The target was ferrous iron transport protein A from Planctomycetota, or possibly one domain of it.

Target sequence: MRFLRKVARMSSAISQTLPLELLATGEQGTVIEVDGDPNLVIRLEEIGLHSGVVVRMIQPGSPCILEINHQRYSFRFDESTQVFVDLTP

Starting antibody Fv, numbered sequentially along each chain: VH: EVQLVESGGGLVQPGGSLRLSCAASGFTFSDYDMHWVRQAPGKGLEWVASINPRAGVIYYADSVKGRFTISADTSKNTAYLQMNSLRAEDTAVYYCAREYKDDDGRPGEALDYWGQGTLVTVSS VL: DIQMTQSPSSLSASVGDRVTITCRASQDISSRLAWYQQKPGKAPKLLIYSASSLQSGVPSRFSGSRSGTDFTLTISSLQPEDFATYYCQQIDVIDGRITFGQGTKVEIK

Backbone model:
Amino acid sequence: MRFLRKVARMSSAISQTLPLELLATGEQGTVIEVDGDPNLVIRLEEIGLHSGVVVRMIQPGSPCILEINHQRYSFRFDESTQVFVDLTP
Amino acid sequence: EVQLVESGGGLVQPGGSLRLSCAASGFTFSDYDMHWVRQAPGKGLEWVASINPRAGVIYYADSVKGRFTISADTSKNTAYLQMNSLRAEDTAVYYCAREYKDDDGRPGEALDYWGQGTLVTVSS
Amino acid sequence: DIQMTQSPSSLSASVGDRVTITCRASQDISSRLAWYQQKPGKAPKLLIYSASSLQSGVPSRFSGSRSGTDFTLTISSLQPEDFATYYCQQIDVIDGRITFGQGTKVEIK
């Protein structure tokens, strides 16, 4: 999943839904969906990564660094987790 | 090419302090999560702490939280471990290690380069 | 907390033997598992990442596999330089916490 999504990002369009890990440095998105392993989803939601939250990409890749509510977190997403955001200009 | 060199180990009394350094070269230091891992004599590997030097994201093992402080100076390409309130059970070889990073987000969560280690001995 | 149970803690083997070492994760960690080799007085060396991917420069006699939460390191034909201690390691998606298995010492029979 994640590797295939990198190719899709290269043709970027304004106001689109994309996987969280494809945000470029400095971009923001609003979380639309957190899906994946139920135990991992619960843990992600506990730290504040849930639908409606704004996230900012600090460092893309794996690990990636995201800013959520003025705090920064390191994430190592793989196919066990899918987070989708709505990228707004 | 990638090199990590630890320093600052030595003999210290219980309750004392030491500061370890990990000098990095051959890569863009600020982009990689850095880890401290320790190994008590004759024992296994134990993770201690991690830092992302650019973003300042830090994690600690429960056994050291409140006593140890990890930090980094990106201008010197160096990570540090300030160890306070040292105990006999902190006696170990301390390694710094770099976490592999993939710019395209491919999985690879491993410590691909390690330093030689620096020995910390805490005894009365 | 995710726990890694490594087995056996030690084994004796001869040059040419096929050696198998296992790690079991206490919950699903996908393929986020690495294997390390450590010789006395030396730092650990990465062998396998992402459960089954061979690190550059590591001999092809080393392989890794995953079945659910069970992970296996295999040395197909043990060489004299393979007598060492082996560790598995996981790192979580969220908090960067690393857990090592307790190690497996491979000794000369």

All structures and effects reported here came from a predictive model, and real binding may differ.

## Variant 1

Heavy G105N changed a CDR-H3 glycine that grazed target G61 and S62, while light S30R replaced a CDR-L1 hydrogen bond donor to target D78. Predicted affinity rose, and this variant became the incumbent. N105 hydrogen-bonded to the backbone of target E21 and G61, and R30 formed a salt bridge with target D37 and lay against E79 and S80. Arginine plausibly suited this acidic patch, although either mutation could have contributed.

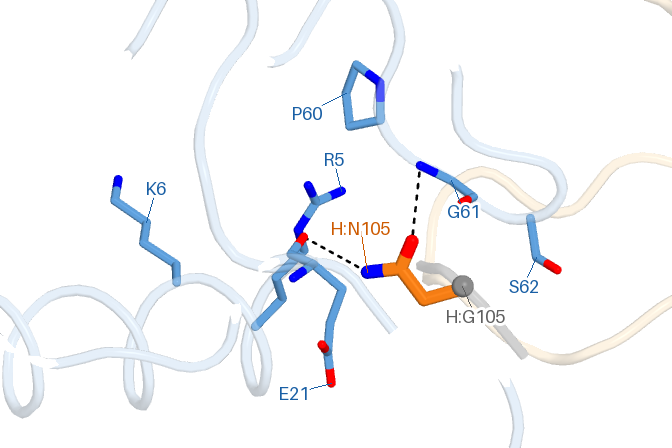
Heavy G105N near target E21 and G61, with the old side chain gray, the new one orange and target residues blue. In every panel, a dashed line is a polar contact in that particular model; only those that persist from model to model count as bonds in the text.

## Variant 2

Heavy N52, in CDR-H2, rested on target I65, whereas heavy G108 had no stable contact. Combining N52L with G108Y gave a large predicted loss. No reliable pose emerged, perhaps because one of the bulkier side chains could not fit.

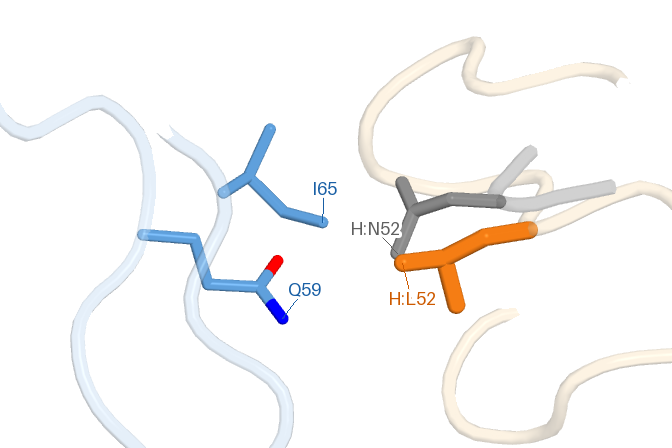
Heavy N52L beside target Q59 and I65.

## Variant 3

Light R30P removed the bridge to target D37, and light I94Q altered a CDR-L3 residue seated on helical target L40, R43 and L44. The pair ranked far lower, without a dependable pose. Glutamine may have suited that largely hydrophobic surface poorly, or proline may have strained CDR-L1.

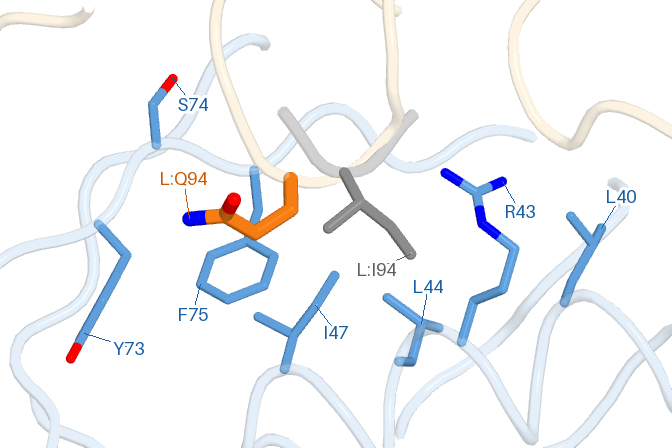
Light I94Q among target L40, R43, L44 and F75.

## Variant 4

Heavy Y100M and light G96W changed residues that only brushed the target, at S62 and P63 and at R76, respectively. The calculation strongly disfavored them and settled on no pose. Such faint contacts explained little, though tryptophan may have lacked room.

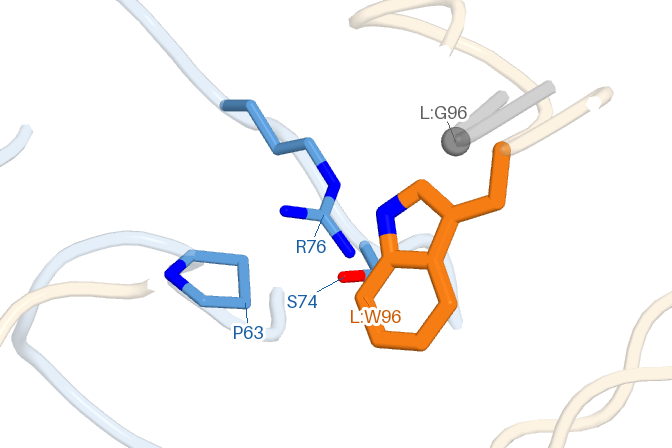
Light G96W near target S74 and R76.

## Variant 5

Heavy R54, which skimmed target Q59, was mutated alongside light V93, which touched target F77 and shared a backbone hydrogen bond with R76. With R54M and V93A, predicted affinity fell. M54 remained peripheral, and A93 kept the backbone bond but lost F77, suggesting that alanine was too small. The light R30 salt bridge also disappeared.

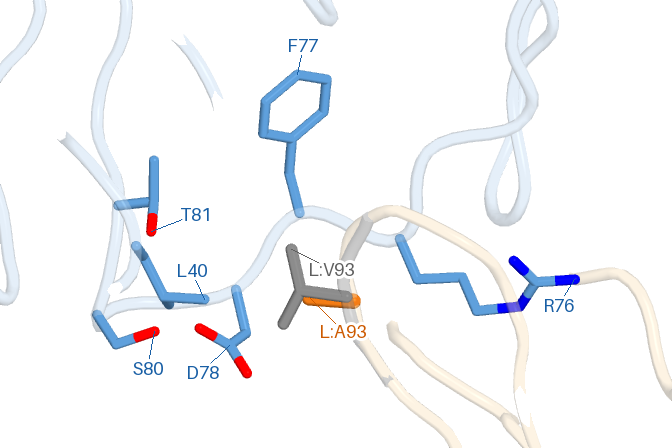
Light V93A near target L40, R76 and F77.

## Variant 6

Light I91L and I94V conservatively replaced the isoleucines lying on target R76 and on the L40 helix, respectively. A large predicted loss followed, and the complex could not be placed reliably. Side-chain shape apparently mattered at one or both sites, beyond hydrophobicity alone.

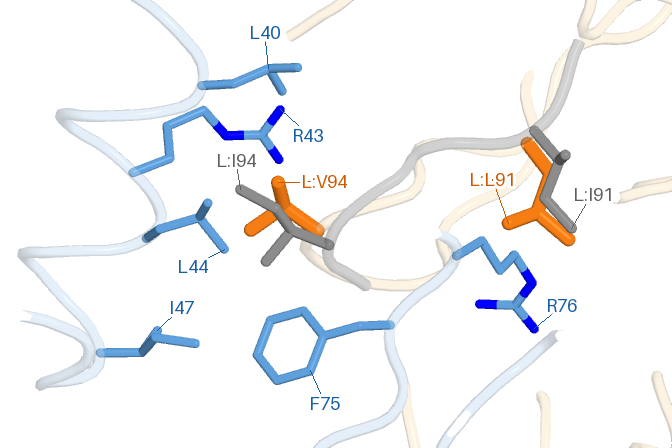
Light I91L and I94V against target L40, L44 and R76.

## Variant 7

Heavy D104G removed a side chain touching target M1, and light V93P revisited the residue beside target R76 and F77. This variant ranked higher and became the incumbent. G104 made no lasting contact, while P93 retained the backbone bond and nestled against target L40 and R76. Heavy K101 gained hydrogen bonds to the backbone of target P60 and P63. Proline may have stiffened CDR-L3 usefully, or glycine may have let CDR-H3 settle.

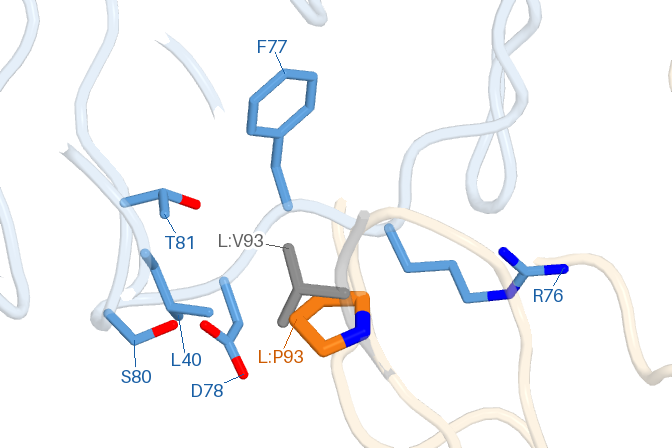
Light V93P near target L40, R76 and F77.

## Variant 8

Heavy S30F enlarged a CDR-H1 residue at the fringe of target Q59, and heavy D102G trimmed one bonded to target S62, backbone to backbone. The calculation disfavored the pair. Both contacts persisted, but heavy K101 lost its bond to target P63, possibly because glycine loosened the loop.

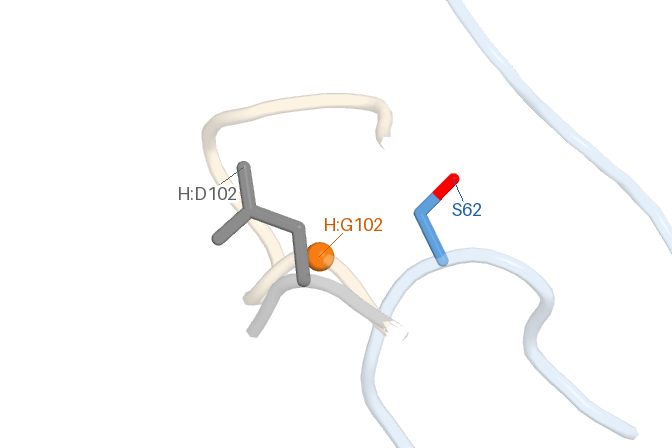
Heavy D102G beside target S62.

## Variant 9

Heavy Y100D altered the slight contact with target S62 and P63, while light R30E reversed the charge facing target D37. The variant ranked lower. E30 lost the bridge and sat near target E79, where repulsion was likely. D100 stayed marginal, but neighboring heavy K101 lost its bonds to the target backbone.

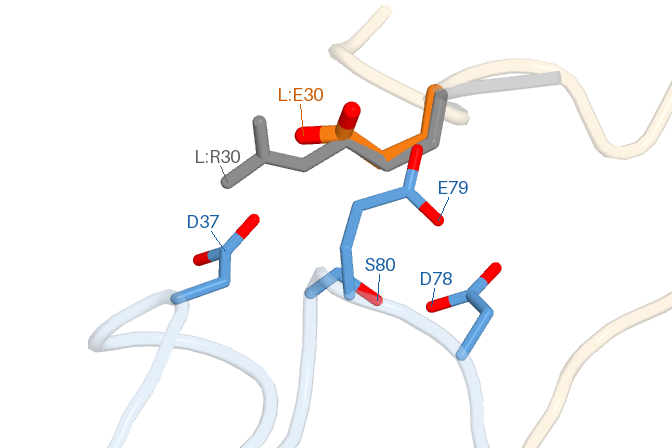
Light R30E among target D37, D78 and E79.

## Variant 10

Light I94 lay on target L40, R43, L44 and F75, and light D95 formed a salt bridge with R43. Introducing I94M and D95Q produced a predicted loss. Methionine kept those contacts and reached target I47, whereas glutamine only grazed R43. Losing that bridge, together with the one from light R30, plausibly outweighed any added packing.

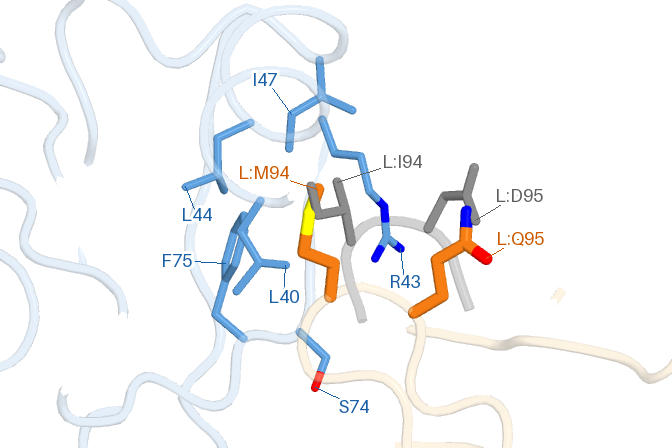
Light I94M and D95Q around target R43, L44 and I47.

## Variant 11

Heavy S30L, at the edge of target Q59, accompanied light I94K, on the target's L40 and L44. Predicted affinity fell sharply, and no credible pose remained. Lysine probably fared badly among hydrophobic residues and beside the positive target R43.

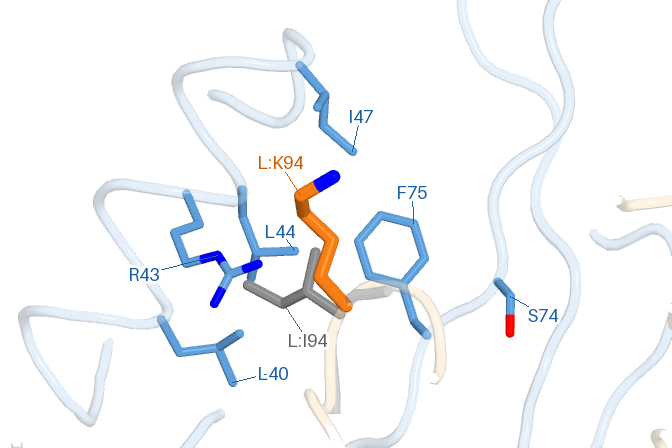
Light I94K facing target L40, R43 and L44.

## Variant 12

Heavy A55L enlarged a residue touching target I65, and heavy E99D shortened one that met target P63 and bridged to R76. The combination ranked far lower and lacked a trustworthy pose. Leucine may have crowded I65, or aspartate may have fallen short of R76.

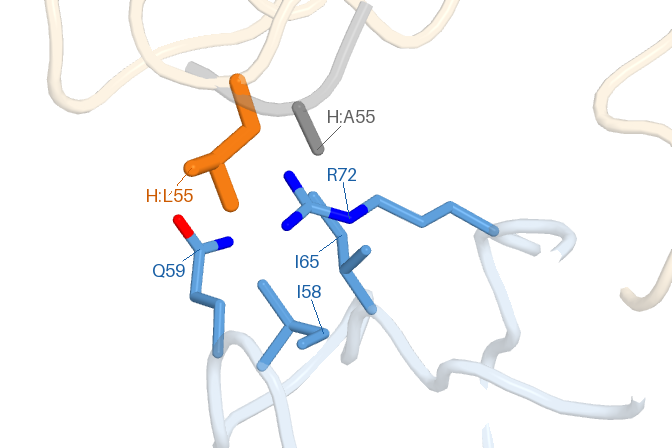
Heavy A55L near target I65 and R72.

## Variant 13

Heavy V57 covered target I65, R72 and Y73, while light R32 bridged to target D78 and hydrogen-bonded to S80. V57G with R32L was strongly disfavored by the calculation. The pose became uncertain, presumably because glycine offered no side-chain packing and leucine no charge.

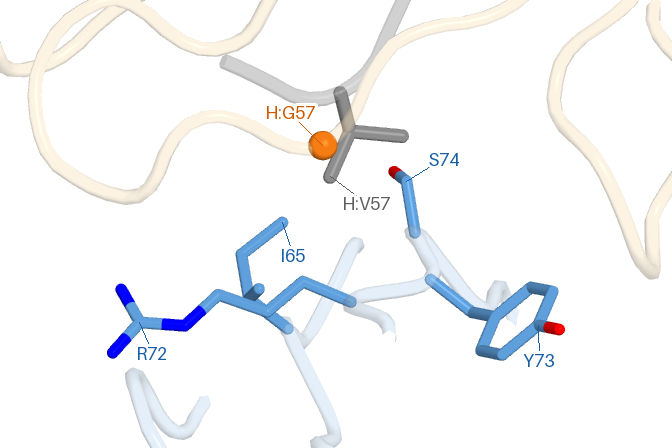
Heavy V57G opposite target I65, R72 and Y73.

## Variant 14

Heavy E99Q and D102L neutralized the CDR-H3 acids that contacted target R76 and, through the backbone, S62. The predicted loss was large, with no secure pose. As in variant 12, a weakened R76 salt bridge was a plausible but unisolated cause.

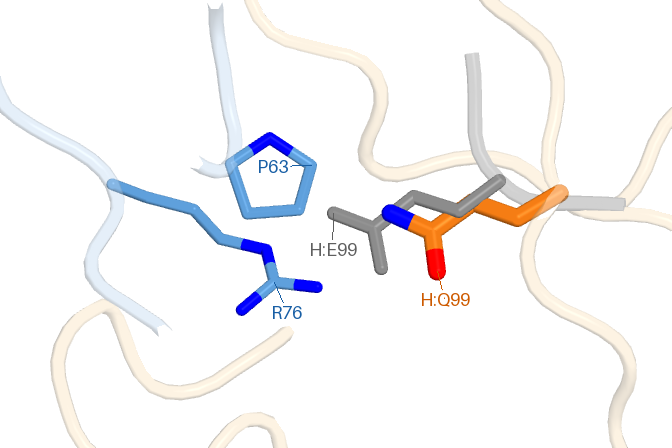
Heavy E99Q near target P63 and R76.

## Variant 15

Heavy D31N and R54G both lay by target Q59, which D31 engaged through a backbone hydrogen bond and R54 scarcely reached. They brought a predicted gain and entered the incumbent. Both new residues merely skimmed Q59, but heavy S30 and K101 now hydrogen-bonded to it. The benefit therefore seemed indirect, perhaps a small shift of the loops.

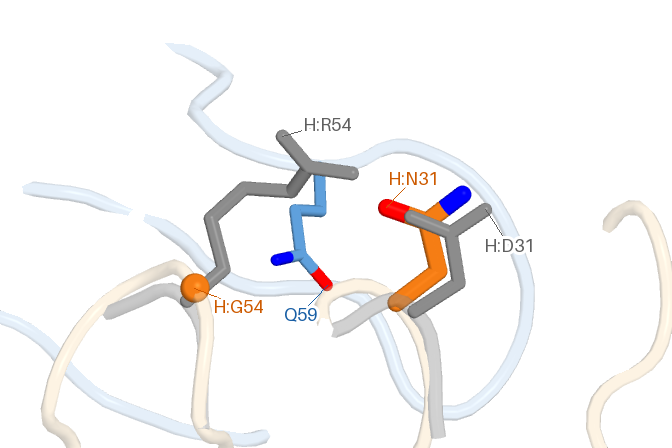
Heavy D31N and R54G around target Q59.

## Variant 16

Heavy E109G removed an acid resting on target R76 but close to the like-charged D78, and light R30S withdrew the bridge to target D37. The ranking was essentially unchanged, so the incumbent stood. G109 lost contact, light S30 hydrogen-bonded to D78, and heavy G108 gained a backbone bond to target S62. These changes may have offset the lost bridge, or arginine may have contributed little.

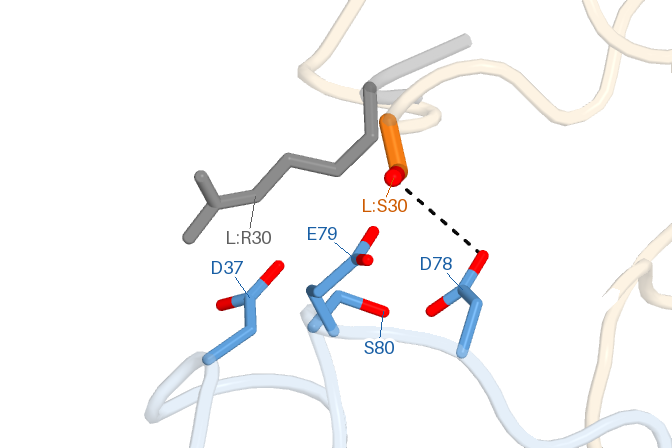
Light R30S near target D37 and D78.

## Variant 17

Heavy Y100Q, bordering target S62 and P63, was paired with light P93F, on target L40 and R76. Predicted affinity fell. Q100 stayed peripheral, and F93 kept proline's contacts and reached target L44, but light I94 lost L40. The aromatic ring may have displaced its neighbor.

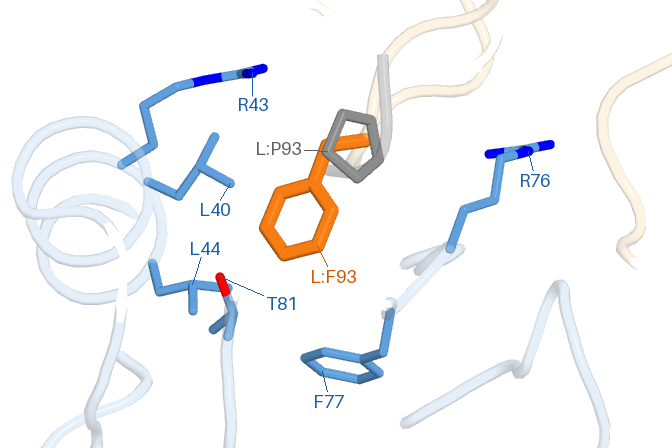
Light P93F against target L40, L44 and R76.

## Variant 18

Heavy N31 barely reached target Q59, whereas heavy N52 by now hydrogen-bonded to it while touching I65. N31T with N52Y ranked far lower. T31 lost contact, and Y52 lay against Q59 and I65 without the hydrogen bond. Heavy S30 and K101 also lost their bonds to Q59, suggesting that tyrosine disrupted this polar cluster.

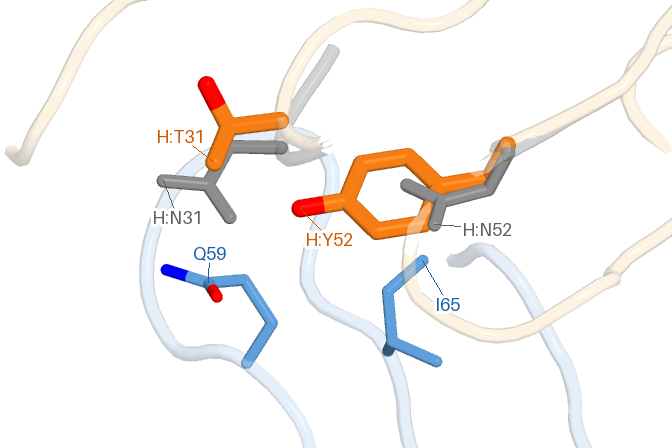
Heavy N31T and N52Y near target Q59 and I65.

## The final design and the target's preferences

Variant 15 was best overall and ranked far higher than the start, with a confidently modelled interface. It carried heavy D31N, R54G, D104G and G105N, and light S30R and V93P.

Final sequence: VH: EVQLVESGGGLVQPGGSLRLSCAASGFTFSNYDMHWVRQAPGKGLEWVASINPGAGVIYYADSVKGRFTISADTSKNTAYLQMNSLRAEDTAVYYCAREYKDDGNRPGEALDYWGQGTLVTVSS VL: DIQMTQSPSSLSASVGDRVTITCRASQDIRSRLAWYQQKPGKAPKLLIYSASSLQSGVPSRFSGSRSGTDFTLTISSLQPEDFATYYCQQIDPIDGRITFGQGTKVEIK

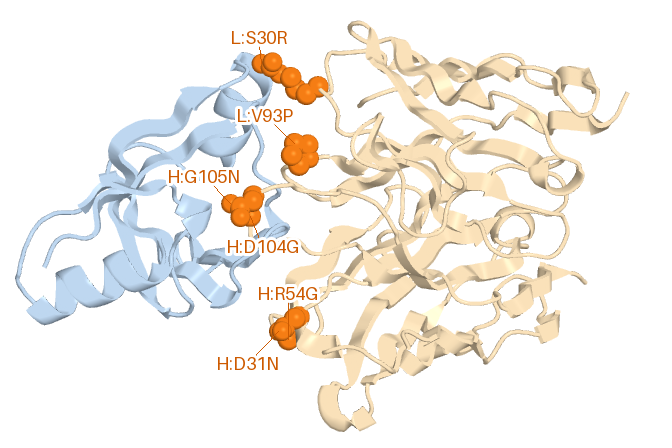
The final complex, with the target pale blue, the binder pale orange and side chains differing from the start as orange spheres.

Because mutations came in pairs, preferences at single positions remained inferences. The predictions favored complementary charges: heavy D33 and E99 against target R76, light D92 and D95 against target R43, and light R32 against target D78. Light position 30 accommodated arginine or serine beside the target's acidic loop.

They also favored closely fitted hydrophobic residues, with light I91 on target R76, light P93 and I94 on the L40 helix, and heavy A55 and V57 on target I65. Around target Q59 and the following loop, they favored hydrogen bonding from heavy N52 and K101 and from the backbones of heavy S30 and D102.

The changes to avoid, as judged by the calculation, were added bulk at heavy 52 or 55, alanine or phenylalanine at light 93, replacement of light I94, an acid at light 30, and weakening of the salt bridges to target R43, R76 and D78.